# Substitutions in an antibody Fv against an HU family DNA-binding protein

Target, an HU family DNA-binding protein from Streptomyces: MTTHVQPKTDLNKGELADALAAELGISRRQARLAVEGVFDLIARAVSAGHTVTISNFGSWRPEEKPARAARNPFTGERVQVPARGGMRWRTSPRLREHLRDGTAATIRKHPKGTLRAGGDVA

Starting Fv, numbered sequentially along each chain: VH: QVQLQQSGAELVKPGASVKLSCKASGYTFTSYFLHWVKQRPGQGLEWIGEIIPKFDAANYNQIFEGKATLTVDKSSTTAYLQLSSLTSEDSAVYYCARAYDEDNFFAYWGQGTSVTVSS VL: DIVMTQSPSSLTVTAGEKVTMTCKSSQSLLYPQLGQNLLTWYQQIPGQPPKLLIYWASKRASGVPDRFTGSGSGTDFTLTISSVQAEDLAVYYCQNSLQQPLTFGVGTKLELK

Folding the sequences together gives this model.
């Protein structure tokens, strides 16, 4: 049995995990550990200089921001901003289409054993 | 202080429906799932399902699909268990319960509601 | 579904005796990500709702006396009461807390002579 959650408000991490728990019929703890694990792995991969790509969703890639001169917006004083690491997100073209059209998007593969994987039903 | 206050005993006829309530207090209602458990006289415990108040969503033990419906009213912090097409097999004490935190074990229990289905 | 089998169905003992009861699950209750067995014990005194006694196979819930000890792993679990008190007269249930549907044993009834 699959419960489908329709988010009605902004979600924080805990609320995202609770929605996942509802959809998978797993405990809240299991869902939270899964959500944390996914984002921990993304953070570690990008910190190590690697790109993470989720088909039909987007990608995270490392980005280095070089040292630069700037002004303090309150005092006008010139300051040096040191080089720093960053992370760049890019939305996939397919997700962008769904966002433009206001349509529901999914990145899920078809469930295991679905007829699309070799089935006899259209 | 977490409290789960259940509605009073029900005496009902076969074929009818009944709706039991569980009023929650002492915590943020939408931050925790609520569970329902059935106990027949002299028998053990059966998990009916869980309600997820934040999303108004429920998961059921398959043996209660079609028998039980779980809902919530967030404004009154109350969960409901509706039982349909009652038979003598539905005569039991029904508990609402909540986990301590995010686990699938129940630290907080309501006092129970007795349902008696009689001809 | 995970089937929970408790034994014995009842025990009659004298106050002060050590009591052991068992719970077997049809599948392992180990959750590797936590390194914990998700097995729960409840105490139900007649006329009262169940009360949480032990979680994660061996952790006592708040307010549970030290005489209650949960042990075991995988599929085999034990609840031990080191010195039974009169207030321990109850039915004890084990519960699969690993996966839905959440399932319970039929209980072990503890009686005093």
């Amino acid at each position: 049995m699959t419960t489908h959650v329709q988010p009605k408000t902004d979600l924080n991490k805990g609320e995202l995990a609770d929605a996942l728990a509802a959809e998978l019929g797993i405990s809240r703890r299991q869902a939270r550990l899964a959500v944390e694990g996914v984002f921990d792995l993304i953070a570690r991969a990008v910190s190590a200089g690697h790109t993470v790509t989720i088909s039909n969703f987007g990608s995270w890639r490392p980005e280095e921001k070089p040292a630069r001169a700037a002004r303090n917006p309150f005092t006008g004083e010139r300051v040096q901003v040191p080089a720093r690491g960053g992370m760049r997100w890019r939305t996939s073209p397919r997700l962008r289409e769904h966002l433009r059209d206001g349509t529901a998007a999914t990145i899920r593969k078809h469930p295991k054993g679905t007829l699309r994987a070799g089935g006899d039903v259209a | 202080q977490v409290q789960l206050q259940q509605s009073g005993a029900e005496l009902v006829k076969p074929g009818a429906s009944v709706k039991l309530s569980c009023k929650a207090s002492g915590y943020t209602f939408t931050s925790y799932f609520l569970h329902w458990v059935k106990q027949r006289p002299g028998q053990g415990l059966e998990w009916i399902g869980e309600i997820i108040p934040k999303f108004d969503a429920a998961n059921y033990n398959q043996i209660f699909e079609g028998k039980a419906t779980l809902t919530v009213d967030k404004s009154s912090t109350t969960a409901y268990l509706q039982l349909s097409s009652l038979t003598s097999e539905d005569s039991a004490v029904y508990y609402c319960a909540r986990a301590y935190d995010e686990d699938n074990f129940f630290a907080y229990w309501g006092q129970g509601t007795s349902v008696t289905v009689s001809s | 579904d995970i089937v929970m089998t408790q034994s014995p169905s009842s025990l009659t003992v004298t106050a002060g005796e050590k009591v052991t009861m068992t719970c077997k699950s049809s599948q392992s209750l180990l959750y590797p990500q936590l390194g914990q067995n998700l097995l729960t014990w409840y105490q139900q005194i007649p006329g009262q709702p169940p009360k949480l006694l032990i979680y994660w196979a061996s952790k006592r819930a708040s307010g549970v006396p030290d005489r209650f000890t949960g042990s075991g792993s995988g599929t085999d679990f034990t609840l031990t009461i080191s010195s039974v008190q009169a207030e321990d007269l109850a039915v004890y249930y084990c519960q699969n807390s690993l996966q839905q549907p959440l399932t319970f044993g039929v209980g072990t009834k503890l009686e005093l002579k």

All structures and outcomes here were predicted rather than measured, and real binding may differ.

## Step 1: heavy E102Y

The predicted affinity of heavy E102Y came out even with that of the starting design, the first template. In CDR-H3, the glutamate had formed a salt bridge with target R32. Tyrosine lost it but still lay against target R28, R29 and R32 and kept the hydrogen bond between its own backbone and that of R29, suggesting that the charge was dispensable. The substitution was set aside.

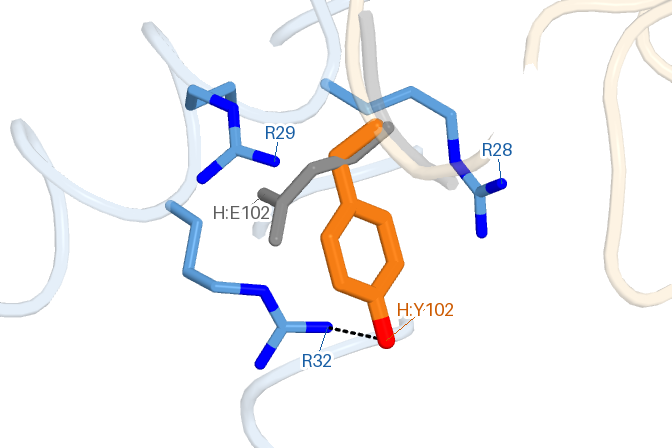
Heavy E102Y, with the old side chain in gray, the new one in orange and target R28, R29 and R32 in blue. Only one of the repeated predictions is pictured each time, with dashes for its possible hydrogen bonds; the text counts only contacts that most of the models share.

## Step 2: heavy F33H

When heavy F33H was introduced, predicted binding weakened. This CDR-H1 phenylalanine had rested against target D18, A21 and R28. The variant could not be placed reliably, so it is only an inference that the smaller, more polar ring suited that surface less well. Phenylalanine stayed.

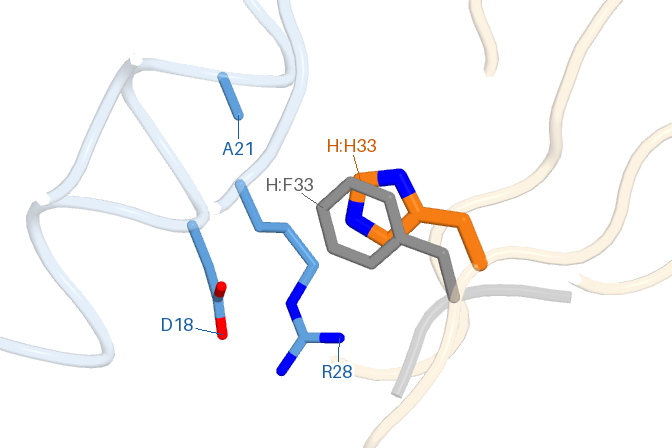
Heavy F33H beside target D18, A21 and R28.

## Step 3: heavy F55R

Next came heavy F55R, which hurt modelled binding. The CDR-H2 ring had covered a largely nonpolar patch formed by target V5, L11, D18 and A19. No dependable pose emerged for the variant, but a charged side chain was probably a poor match for that patch. The template was unchanged.

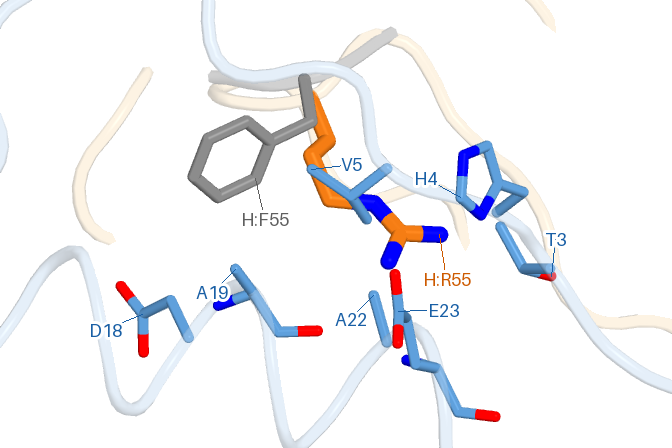
Heavy F55R laid onto the template's pose, with target T3, H4, V5, D18, A19, A22 and E23.

## Step 4: heavy D101Y

In essence, heavy D101Y left predicted binding where it was. The CDR-H3 aspartate had only grazed target R28 and R29, and tyrosine found no lasting contact, as might be expected at the edge of an interface. It was not carried forward.

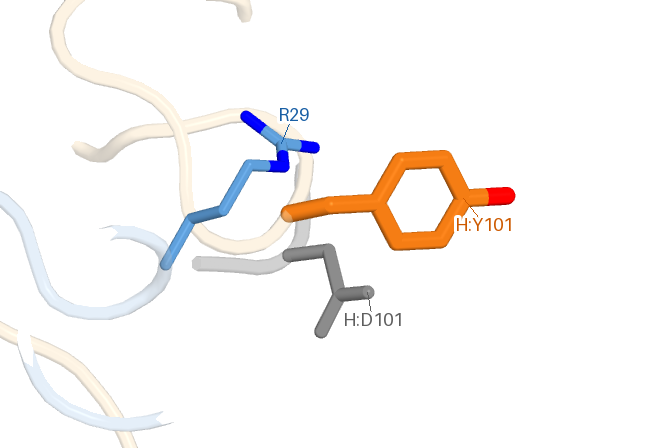
Heavy D101Y near target R29.

## Step 5: heavy S31T

Set against the template, heavy S31T came out level in computed affinity. Both residues hydrogen-bonded to target R28 through the CDR-H1 backbone, which likely explains why an added methyl group mattered little. Serine was retained.

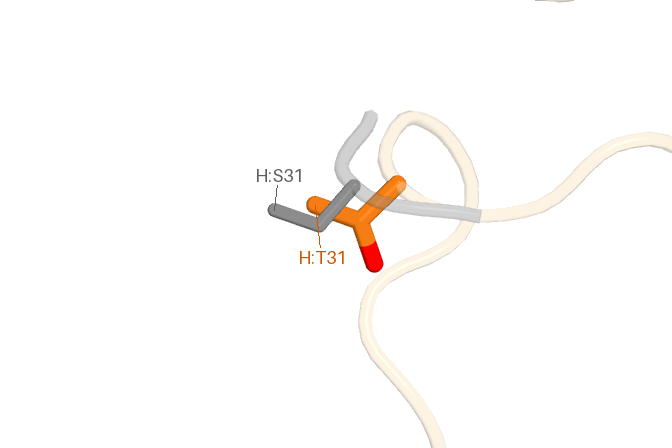
Heavy S31T, with no target residue close enough to be drawn.

## Step 6: light L34I

With light L34I in place, predicted binding improved. The CDR-L1 leucine had touched target R29 and L33, whereas isoleucine touched only R29. Heavy E102 also lost a hydrogen bond to the backbone of target R29. These contacts did not explain the gain. The variant became the template.

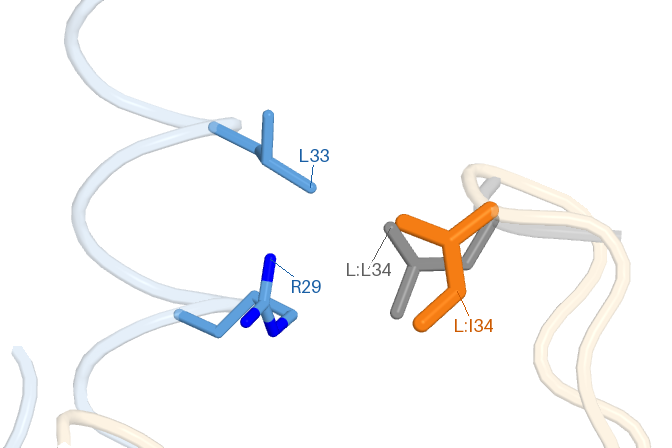
Light L34I with target R29 and L33.

## Step 7: heavy D103E

Heavy D103E followed, and it hurt predicted binding. In CDR-H3, aspartate had both nestled against target R29 and formed a salt bridge with it. Glutamate kept only the salt bridge, so the extra methylene may have spoiled a close fit. Aspartate stayed.

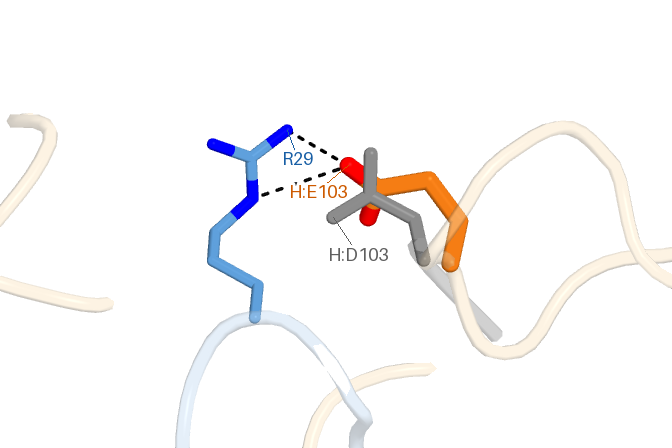
Heavy D103E beside target R29.

## Step 8: heavy N104Y

Heavy N104Y pushed modelled binding upward. The CDR-H3 asparagine had simply leaned on target S27. Tyrosine lay along target loop residues I26 and S27 and hydrogen-bonded to their backbone. Loops often leave backbone groups exposed, and a long aromatic side chain with a hydroxyl plausibly reached them better. Elsewhere, heavy Y60 gained contact with target M1, while light W56 loosened from target R29. This variant, which also carried light L34I, became the template.

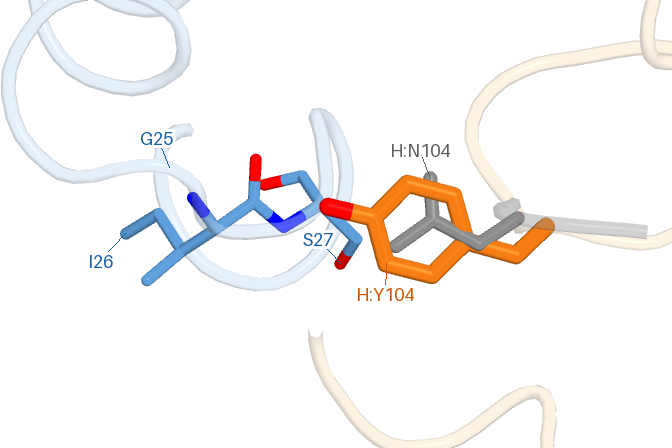
Heavy N104Y with target G25, I26 and S27.

## Step 9: heavy F33R

The predicted affinity of heavy F33R came out far behind the template's. The variant had no trustworthy pose to compare with the ring's seat on target D18, A21 and R28. Arginine could in principle have paired with target D18, but losing the nonpolar ring and bringing a positive charge near target R28 may have cost more. It was discarded.

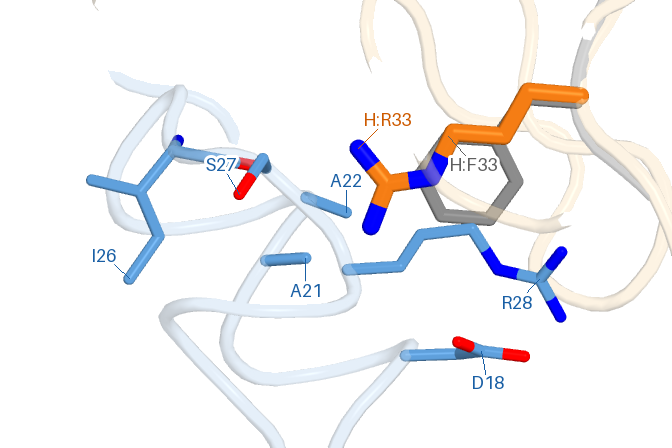
Heavy F33R laid onto the template's pose, with target D18, A21, A22, I26, S27 and R28.

## Step 10: heavy K54L

When heavy K54L was introduced, computed binding stayed about the same. The CDR-H2 lysine had made a hydrogen bond to target T9 and a salt bridge with target E15. Leucine lost both but remained against E15. A new salt bridge between heavy D101 and target R29 may have offset any cost. Lysine was kept.

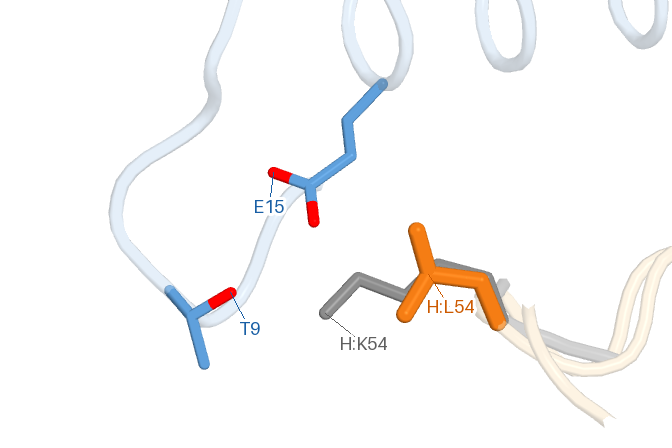
Heavy K54L near target T9 and E15.

## Step 11: heavy F33E

Then came heavy F33E, which hurt predicted binding badly. The complex was too uncertain to show what replaced the ring's contacts with target D18, A21 and R28. Repulsion from target D18 was possible, but since histidine and arginine also fell behind, loss of the hydrophobic ring was the simpler inference. The template stood.

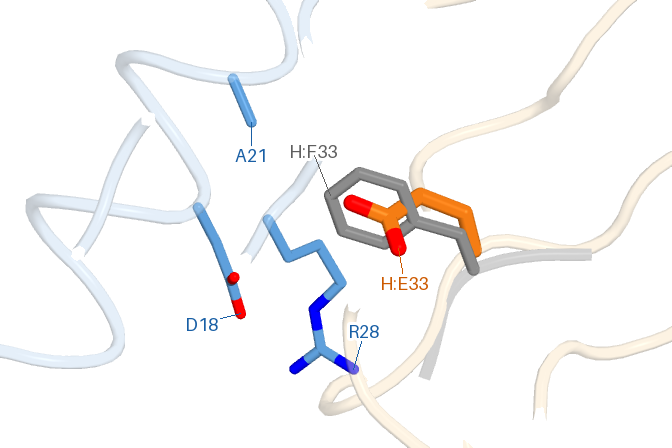
Heavy F33E laid onto the template's pose, with target D18, A21 and R28.

## Step 12: heavy N59T

Heavy N59T drove modelled binding sharply downward. The CDR-H2 asparagine had linked target T3 and the backbone of target A22 through hydrogen bonds. Threonine made neither bond and touched target M1 instead, probably because it lacked the reach and geometry of the amide. Heavy Y60, E102 and Y104 also lost contacts. Asparagine stayed.

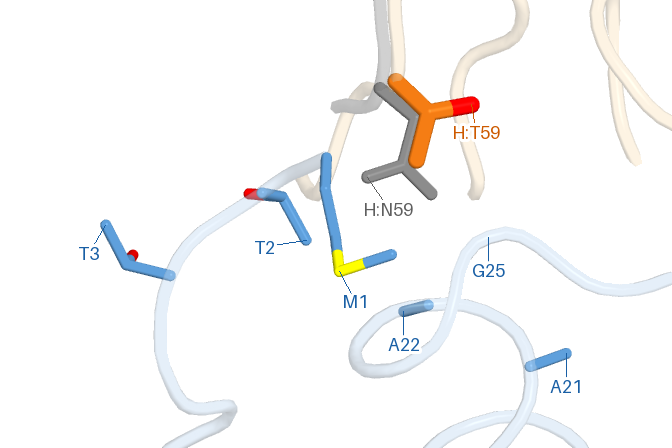
Heavy N59T with target M1, T2, T3, A21, A22 and G25.

## Step 13: heavy K54N

Heavy K54N came out even with the template in predicted affinity. Asparagine gave up the lysine's bonds to target T9 and E15 and merely brushed E15. No compensating contact appeared this time, which suggested that those bonds contributed little overall. The substitution was not adopted.

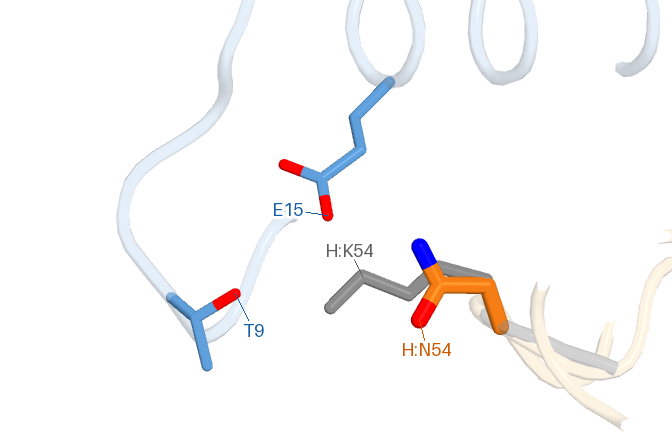
Heavy K54N near target T9 and E15.

## Step 14: light W56D

With light W56D introduced, expected binding hardly changed. In this template the CDR-L2 tryptophan only skimmed target R29. Aspartate formed no stable contact despite its complementary charge, so the position appeared peripheral. Tryptophan remained.

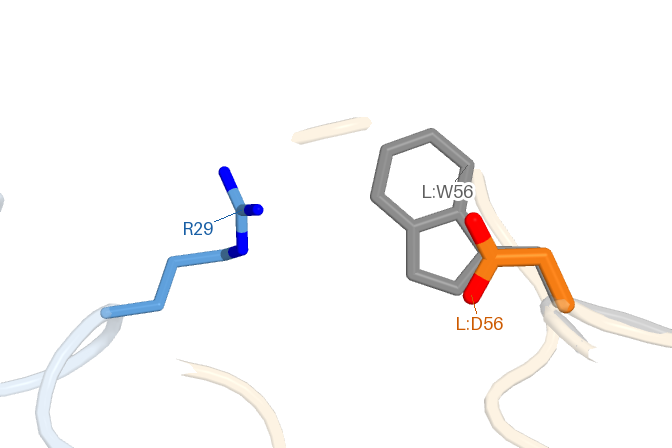
Light W56D near target R29.

## Step 15: light Y31F

Light Y31F came next, and it helped predicted binding. The CDR-L1 tyrosine had sat against target Q30 and L33, and phenylalanine added target R29. Removing the hydroxyl may have let the ring settle more fully on this helix, although heavy Y60, E102 and Y104 gave up some contact. The variant became the template.

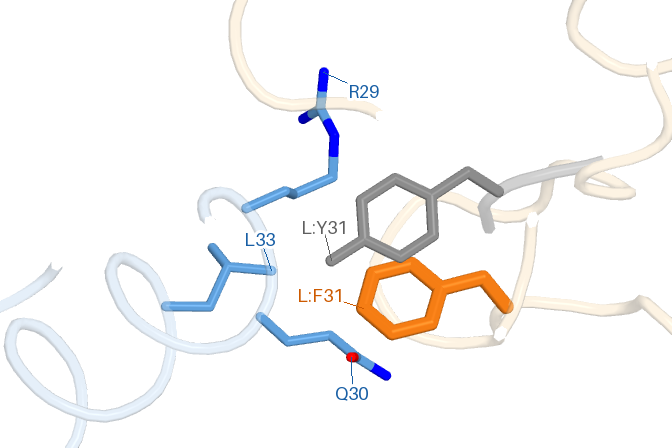
Light Y31F with target R29, Q30 and L33.

## Step 16: heavy D101G

Overall, heavy D101G moved computed binding neither up nor down. Glycine, like aspartate, made only glancing contact with target R28. Together with the tyrosine variant, this suggested that the side chain here did little. The template was kept.

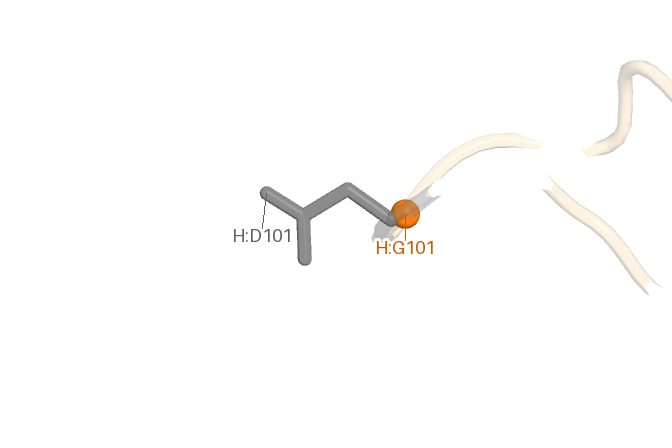
Heavy D101G, with no target residue near enough to be drawn.

## The resulting design

The best design carried light L34I, heavy N104Y and light Y31F. It was predicted to bind far better than the starting Fv, with moderate confidence in the modelled interface.

Final sequence: VH: QVQLQQSGAELVKPGASVKLSCKASGYTFTSYFLHWVKQRPGQGLEWIGEIIPKFDAANYNQIFEGKATLTVDKSSTTAYLQLSSLTSEDSAVYYCARAYDEDYFFAYWGQGTSVTVSS VL: DIVMTQSPSSLTVTAGEKVTMTCKSSQSLLFPQIGQNLLTWYQQIPGQPPKLLIYWASKRASGVPDRFTGSGSGTDFTLTISSVQAEDLAVYYCQNSLQQPLTFGVGTKLELK

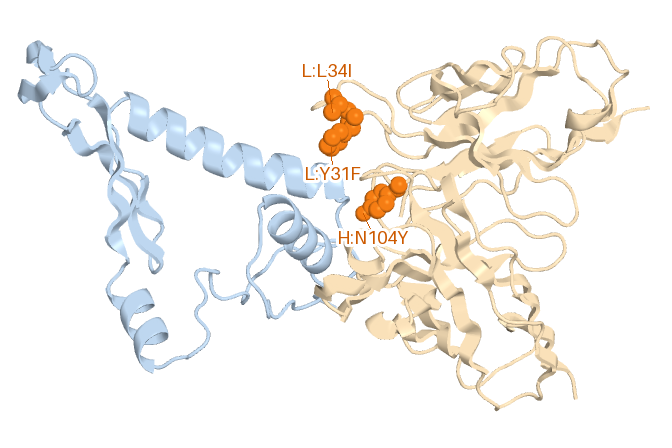
The final complex, with the target in pale blue, the binder in pale orange and the side chains that differ from the start as orange spheres.

## What this target wants from a binder

The predictions favored phenylalanine at heavy 33, against target D18, A21 and R28, and at heavy 55, over the patch around target V5, L11 and A19. They also favored closely fitted polar residues: asparagine at heavy 59 to link target T3 and A22, and aspartate at heavy 103 to pair with target R29.

Predicted gains came from tyrosine at heavy 104, which reached the backbone of target I26 and S27, and from phenylalanine at light 31 and isoleucine at light 34, both nonpolar side chains against the target helix bearing R29. Heavy 31, 54, 101 and 102 and light 56 tolerated the substitutions tried, even where a salt bridge was lost.

The predictions argued against polar or charged replacements for heavy F33 and against arginine in place of heavy F55. They also disfavored heavy N59T and D103E, seemingly mild substitutions that preserved polarity or charge but changed the side chain's reach.